Interviewer: The target is the thiosulfate sulfurtransferase GlpE: MTKLMRIDCETASEIYLQGGSQLIDIRDQESYLAGHIADAIHIDNSSLSQFIASAETSQPLLIYCYHGNSSQQAGEHFINQGFEQVYSVDGGFEQWQHSPPITKKPEA

The starting antibody Fv, numbered sequentially along each chain, is: VH: EVQLVQSGPELKKPGASVKVSCKASGYSISDSVINWVRQAPGQGLEWMGWIDGGIDIITYADDFKGRFVFSLDTSVSTAYLQISSLKAEDTAVYYCEREDEYYNWGQGTLVTVSS VL: DIQVTQSPSSLSASVGDRVTITCITSTDISNLLNWYQQKPGKVPKLLISGASTLVPGVPSRFSGSGSGTDFTLTISSLQPEDVATYYCLQYYDYPLTFGQGTKVEIK

Structure prediction before any mutation:
């Protein structure tokens, strides 16, 4: 039985930088546009079905939200859709934005 | 600026229902997380649960499963809290709060349940 | 459920005093704790996120510290406008849980 994995931001960066994973941002669009982890795909209700239909479910999936709470529930949904390696990032974007330099933010 | 504007105070009898609205101004709630928080008179803050329109998930704290229902109407950028079979102990201020970097709170809605 | 025990439940201090409020959690929550200020008749306002990060615009006399299970909010020099009830919130796990609050008054 696939189990949701909770990881801290440092571990999330390590997994992402190894390659072969997908990274999704489930925050609201305005927050995503204001700054997000580099190459993160924005997912919301309008894109969720298409993402699930086209994604490689054997590929590691990293999910983050604002603070690390809603990404846990989102992760359970992806497991129920057949995703085999699902990670929720504790602390969310609030904390991960201060991690290694893969963070992408628009300049003010 | 982002604002959450809640509906006005309600005076209800036990057994009735109430629907509190929380309208977002200046942005869409279609991909937002809305928390609901209760504060009974003279008491502390209590998290009731949240609704996430972006991934279509609702979570209730255990004490709020049943009579309390969260919903979103994205066409009018409004979140709702419905409470059925009202009891005197449901008397409280109910806050909506949009999860973002710094949490944006509505002004609160006082629901008074009295015979 | 993660229990959050906040102390003291109330305190009275003079202007200029150093005030310390603590929250102790029943399990390790890393640094995933917020501090809120609620002035009488007002909505709660976030002061500190992630245990120690001061929200922009919050006076620098407010600071937060702690990790794991023991957390502290400090007001280095209490001012008249700091009269409020202060709450911590753990956001490590569901259900999210607030401390019971600390009412701060000026004597």

Designer: Every structure here, and every rise, fall or tie in binding, is computed rather than measured.

Interviewer: The first trial makes heavy Ser30Tyr, heavy Glu99Asp and light Tyr94Gln. The serine has no steady contact, the glutamate touches GlpE's Tyr66 and His67, and the tyrosine touches its Asn69 and Gln73. What happens to binding?

Designer: It likely goes up, so this becomes the template, the design we build on. Heavy Tyr30 reaches target Asp44 and Ser46, heavy Asp99 keeps a hydrogen bond to target His67, and light Gln94 makes one to target Gln73. The added aromatic contact may help, but no substitution is isolated.

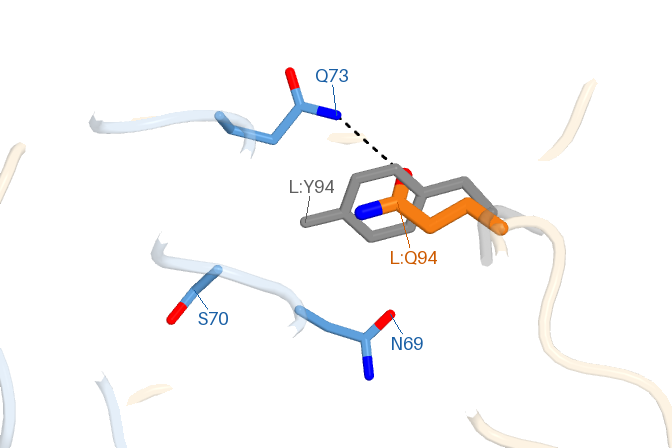
Light Tyr94Gln, with the old side chain gray, the new one orange, and target Asn69, Ser70 and Gln73 blue. Dashes in these pictures mark polar contacts in a single prediction; the discussion ignores those that don't recur across predictions.

Interviewer: Light Leu32Met and Tyr91Met change a leucine touching target Gly91 and a tyrosine contacting target His67, Asn69 and Glu94. Gain, loss or neutral?

Designer: A predicted loss. Light Met32 shifts to target Asp90, while light Met91 keeps the tyrosine's contacts except its hydrogen bond to Glu94. An aromatic ring may suit His67 better than a flexible chain does.

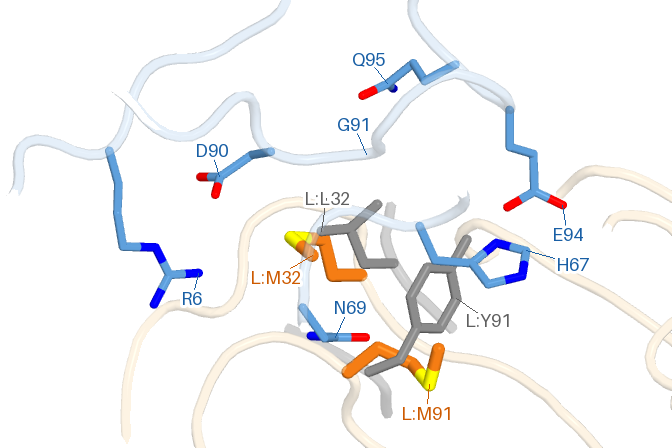
Light Tyr91Met and Leu32Met near target His67, Asn69, Asp90 and Glu94.

Interviewer: Take heavy Trp50Gln and Glu101Ile with light Asn31Gln and Asp93Thr. The heavy originals touch target Ser70, Gln73 and Tyr66, and the light ones bond to target Gln95 and Arg6. Stronger or weaker?

Designer: Neither; the prediction is about equal, so the template stays. The first three replacements only graze GlpE, and light Thr93 trades the Arg6 salt bridge for a hydrogen bond. New light-chain contacts with target Asn69 may compensate.

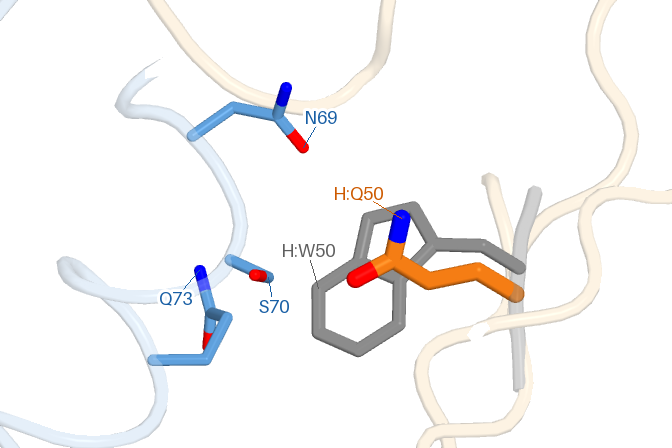
Heavy Trp50Gln near target Asn69, Ser70 and Gln73.

Interviewer: Heavy Thr59Gly comes with light Asn31Phe and Ser49Thr. The originals respectively brush GlpE's Gln73, hydrogen-bond to its Gln95 and brush its Glu94. Would this improve on the template?

Designer: No, a large setback is predicted. Light Thr49 bonds to Glu94, but light Phe31 cannot keep the Gln95 bond, and heavy Glu101 loses its bond to target Tyr66. The previous trial tolerates losing both, so the phenylalanine's bulk or the glycine's flexibility may matter more.

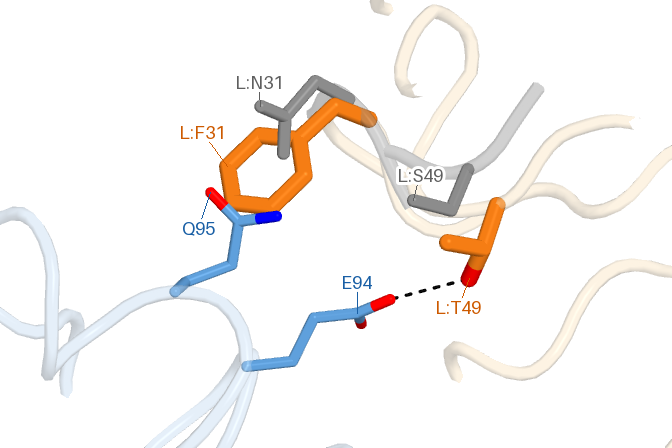
Light Ser49Thr and Asn31Phe beside target Glu94 and Gln95.

Interviewer: Next are heavy Tyr30Asn, Ile57Glu and Asp99Thr. The tyrosine contacts target Asp44 and Ser46, the isoleucine target Gln73, and the aspartate target His67. Verdict?

Designer: Strongly detrimental, by prediction. Heavy Glu57 still meets Gln73, but heavy Asn30 has no lasting contact, and heavy Thr99 rests against target Tyr66 and His67 without the hydrogen bond. Either loss could contribute.

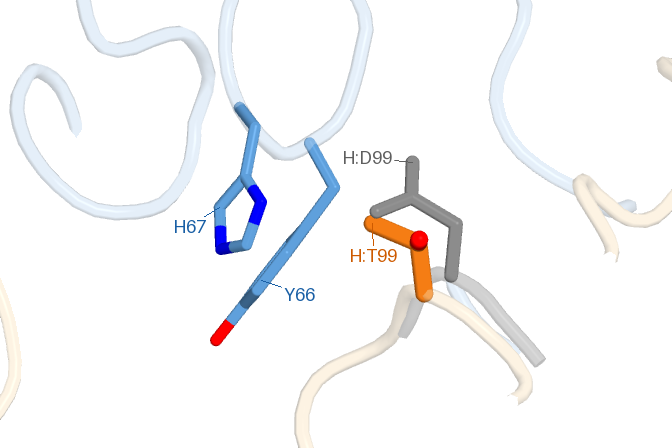
Heavy Asp99Thr beside target Tyr66 and His67.

Interviewer: Heavy Gly54Leu and Glu101Arg replace a glycine bonded backbone to backbone with target Asn45 and a glutamate bonded to target Tyr66. What happens to binding?

Designer: It likely rises, and both enter the template. Heavy Leu54 keeps a backbone bond to Asn45 and settles against target Ile26 and Asp44, while heavy Arg101 lies along target Ser31 and Tyr66. Leucine plausibly covers nonpolar surface that glycine cannot, though the arginine may share the credit.

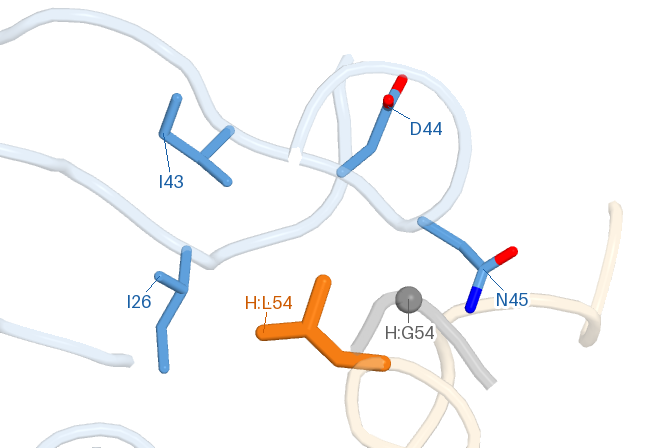
Heavy Gly54Leu near target Ile26, Asp44 and Asn45.

Interviewer: Consider heavy Ile29Leu and Ile55Leu with light Thr53Ile and Val55Ala. Only heavy Ile55 has steady contacts, with target Gln73, Ala74 and His77. Gain, loss or neutral?

Designer: A predicted gain, and all four join the template. Heavy Leu55 keeps the same partners, and light Ile53 grazes target Glu94. Nearby, heavy Asp52 gains a bond to Gln73, and heavy Leu54 now presses on target Asn45. The loop may sit more snugly, but the responsible substitution is unclear.

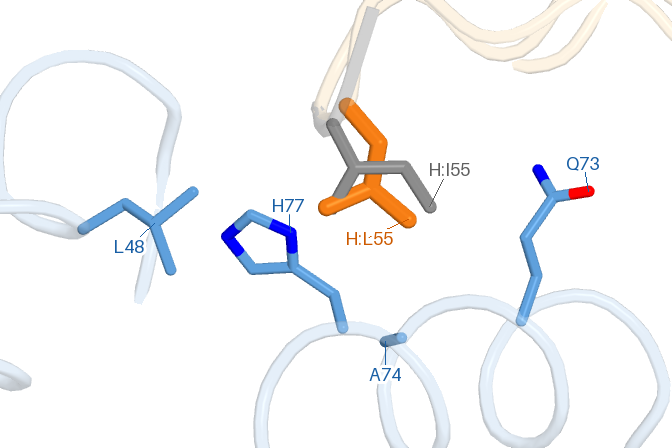
Heavy Ile55Leu among target Leu48, Gln73, Ala74 and His77.

Interviewer: Heavy Asp100Met and light Asn31Arg replace an aspartate contacting target Tyr66 and His67 and the asparagine bonded to target Gln95. Stronger or weaker?

Designer: Much weaker, as modelled. Heavy Met100 keeps the backbone bond to His67 but leaves Tyr66, and light Arg31 hardly reaches Gln95. Heavy Asp52, Leu54 and Tyr103 also lose hydrogen bonds, suggesting a wider shift in fit.

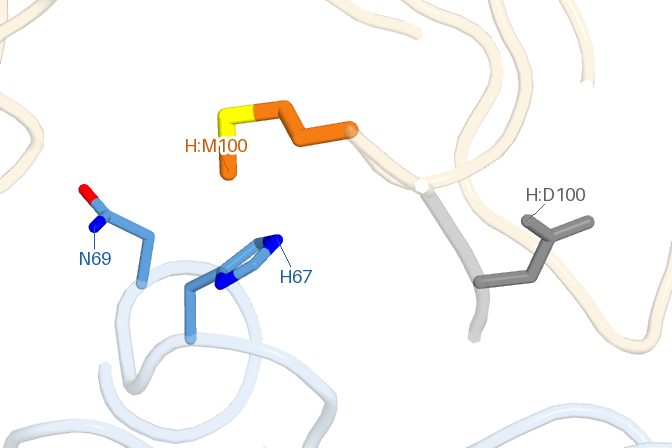
Heavy Asp100Met near target His67 and Asn69, with the old binder laid onto the new pose.

Interviewer: Heavy Asp99Ser and light Tyr92Leu change the aspartate bonded to target His67 and a tyrosine lying against target Arg6. Would this swap improve the template?

Designer: No, expect a large setback. Heavy Ser99 loses the hydrogen bond, and light Leu92 holds Arg6 only through its backbone. Serine may be too short, and leucine lacks the aromatic face that suits arginine.

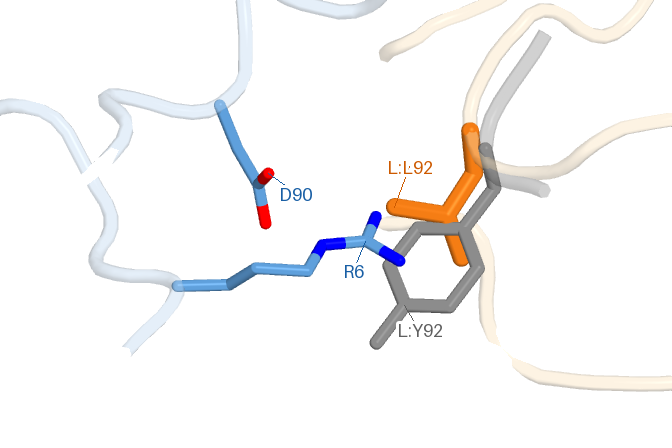
Light Tyr92Leu near target Arg6 and Asp90.

Interviewer: Now heavy Ile57Val, Thr59Lys, Arg98Asn and Tyr102Ile. The first two originals contact target Gln73, while the others skim target Asp28, Tyr66 and Glu30. Verdict?

Designer: Predicted to be very detrimental. Both Gln73 contacts survive, but heavy Asn98 touches nothing steadily. Heavy Ile102 moves against Tyr66, while heavy Asp100 loses its hold on target Tyr66 and His67. A rearranged third heavy loop could be the cause.

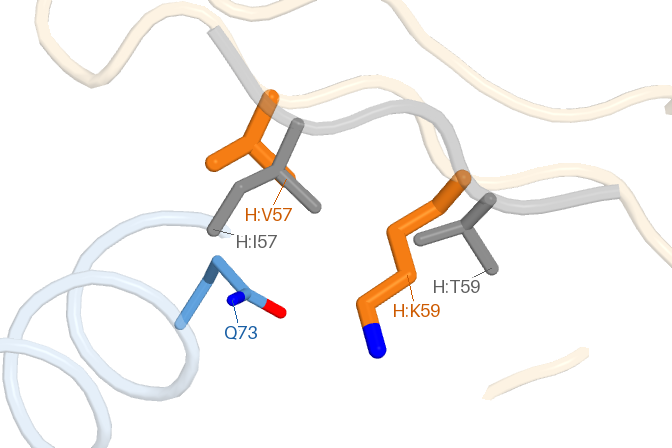
Heavy Ile57Val and Thr59Lys beside target Gln73.

Interviewer: Heavy Tyr30His and Asp99Glu come with light Leu32Tyr and Tyr92Ser. The originals contact GlpE's Asn45, His67, Asp90 and Arg6, respectively. What happens to binding?

Designer: It likely drops sharply. Heavy Glu99 still bonds to His67, and light Tyr32 adds target Gly91. But heavy His30 only brushes Asn45, and light Ser92 hydrogen-bonds to Arg6 without covering it. Losing the two original tyrosines may outweigh the additions.

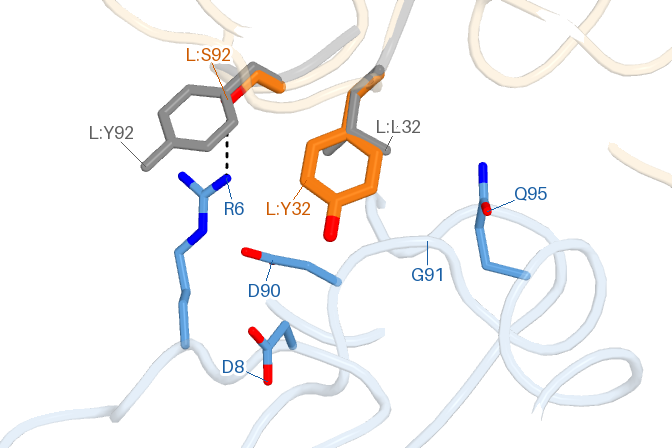
Light Leu32Tyr and Tyr92Ser near target Arg6, Asp90 and Gly91.

Interviewer: Take heavy Thr59Val and Asp100Thr with light Ser49Gly and Asp93Tyr. In order, the originals bond to GlpE's Gln73, His67, Glu94 and Arg6. Gain, loss or neutral?

Designer: A computed loss. Heavy Val59 touches Gln73 without a hydrogen bond, and the other three make only glancing contact. Giving up so many polar links together, including the Arg6 salt bridge, is a plausible reason.

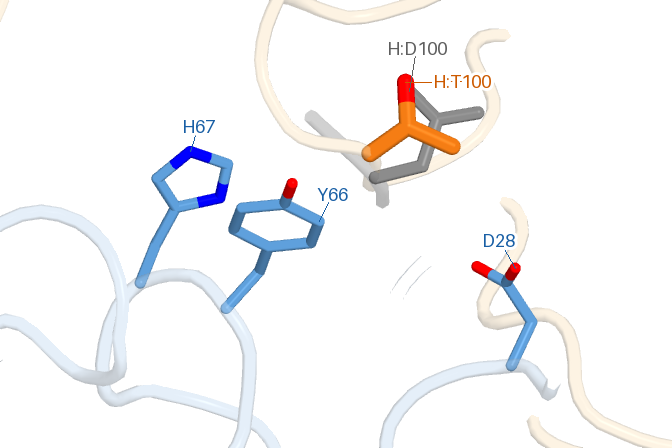
Heavy Asp100Thr near target Asp28, Tyr66 and His67.

Interviewer: Heavy Leu54Gly and Asp99Glu restore two starting residues. The leucine covers target Ile26, Asp44 and Asn45, and the aspartate bonds to target His67. Stronger or weaker?

Designer: Far weaker, by prediction. Heavy Gly54 retains only a backbone bond to Asn45, while heavy Glu99 keeps the His67 bond and adds packing. That points to the missing leucine side chain, though the longer acid may also fit less well.

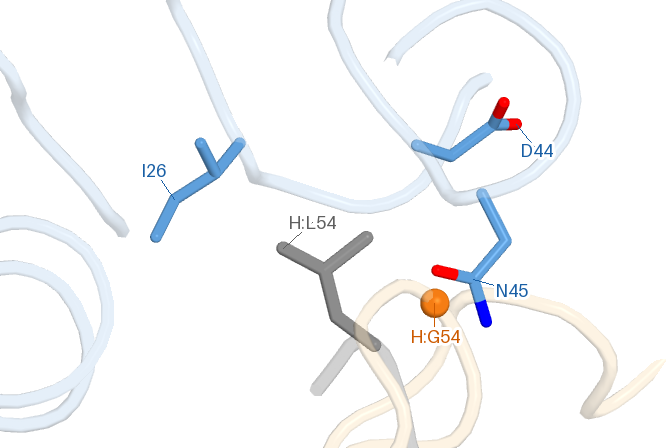
Heavy Leu54Gly beside target Ile26, Asp44 and Asn45.

Interviewer: Light Leu32Tyr and Tyr91Ser replace the leucine against target Asp90 and the tyrosine contacting target His67 and Asn69. Would this variant improve on the template?

Designer: No, it is modelled as a major setback. Light Tyr32 gains hydrogen bonds to target Asp90 and Gly91, but light Ser91 keeps only its backbone bond to Asn69. Again the ring against His67 seems valuable, although both trials removing it also change light Leu32.

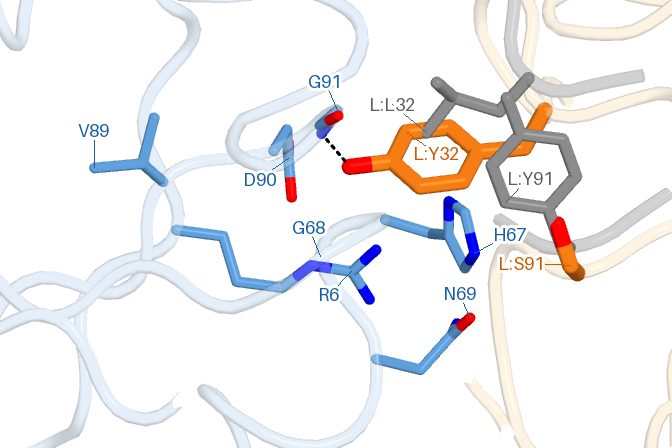
Light Leu32Tyr and Tyr91Ser near target His67, Asn69, Asp90 and Gly91.

Interviewer: Heavy Asp100Leu and light Ser49Ala change the aspartate at target Tyr66 and His67 and the serine bonded to target Glu94. Verdict?

Designer: Strongly detrimental in the prediction. Heavy Leu100 scarcely meets either partner, light Ala49 touches Glu94 with no hydroxyl to offer, and heavy Tyr103 loses its His67 bond. As with methionine, a greasy replacement for heavy Asp100 may unsettle the loop.

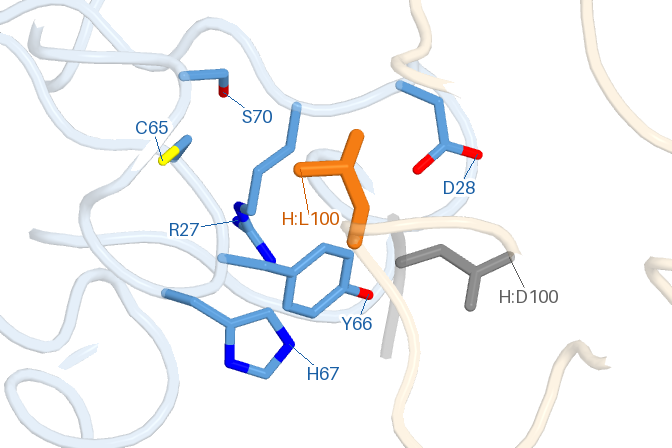
Heavy Asp100Leu near target Asp28, Tyr66 and His67.

Interviewer: Which design comes out best overall?

Designer: The template from the seventh trial, which also carries the substitutions of the first and sixth. It is predicted to bind far better than the start: VH: EVQLVQSGPELKKPGASVKVSCKASGYSLYDSVINWVRQAPGQGLEWMGWIDGLLDIITYADDFKGRFVFSLDTSVSTAYLQISSLKAEDTAVYYCERDDRYYNWGQGTLVTVSS VL: DIQVTQSPSSLSASVGDRVTITCITSTDISNLLNWYQQKPGKVPKLLISGASILAPGVPSRFSGSGSGTDFTLTISSLQPEDVATYYCLQYYDQPLTFGQGTKVEIK

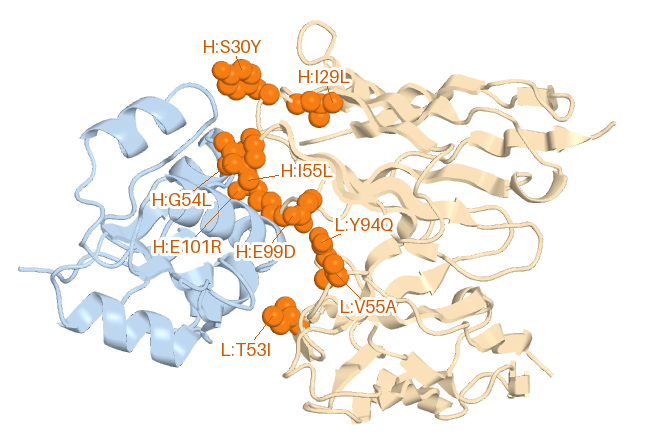
The whole final complex, with the target pale blue, the binder pale orange and side chains that differ from the start as orange spheres.

Interviewer: What does this target want from a binder?

Designer: Substitutions always come in groups here, so individual preferences are inferences. Around GlpE's Tyr66 and His67, the predictions favor short acids at heavy 99 and 100, supported by heavy Arg101, heavy Tyr103 and light Tyr91. They favor leucine at heavy 54 against target Ile26, leucine at heavy 55 against the target helix bearing Gln73 and His77, and tyrosine at heavy 30 near target Asn45. Target Arg6 appears to suit an aromatic ring at light 92 and a polar partner at light 93, while light Ser49 and Asn31 offer small hydrogen-bonding groups to target Glu94 and Gln95.

The predictions argue against removing those tyrosine rings at heavy 30 and light 91 and 92, shrinking heavy Leu54 to glycine, replacing either short acid, or putting a bulky residue at light 31. Extra contacts elsewhere do not rescue the variants that do so.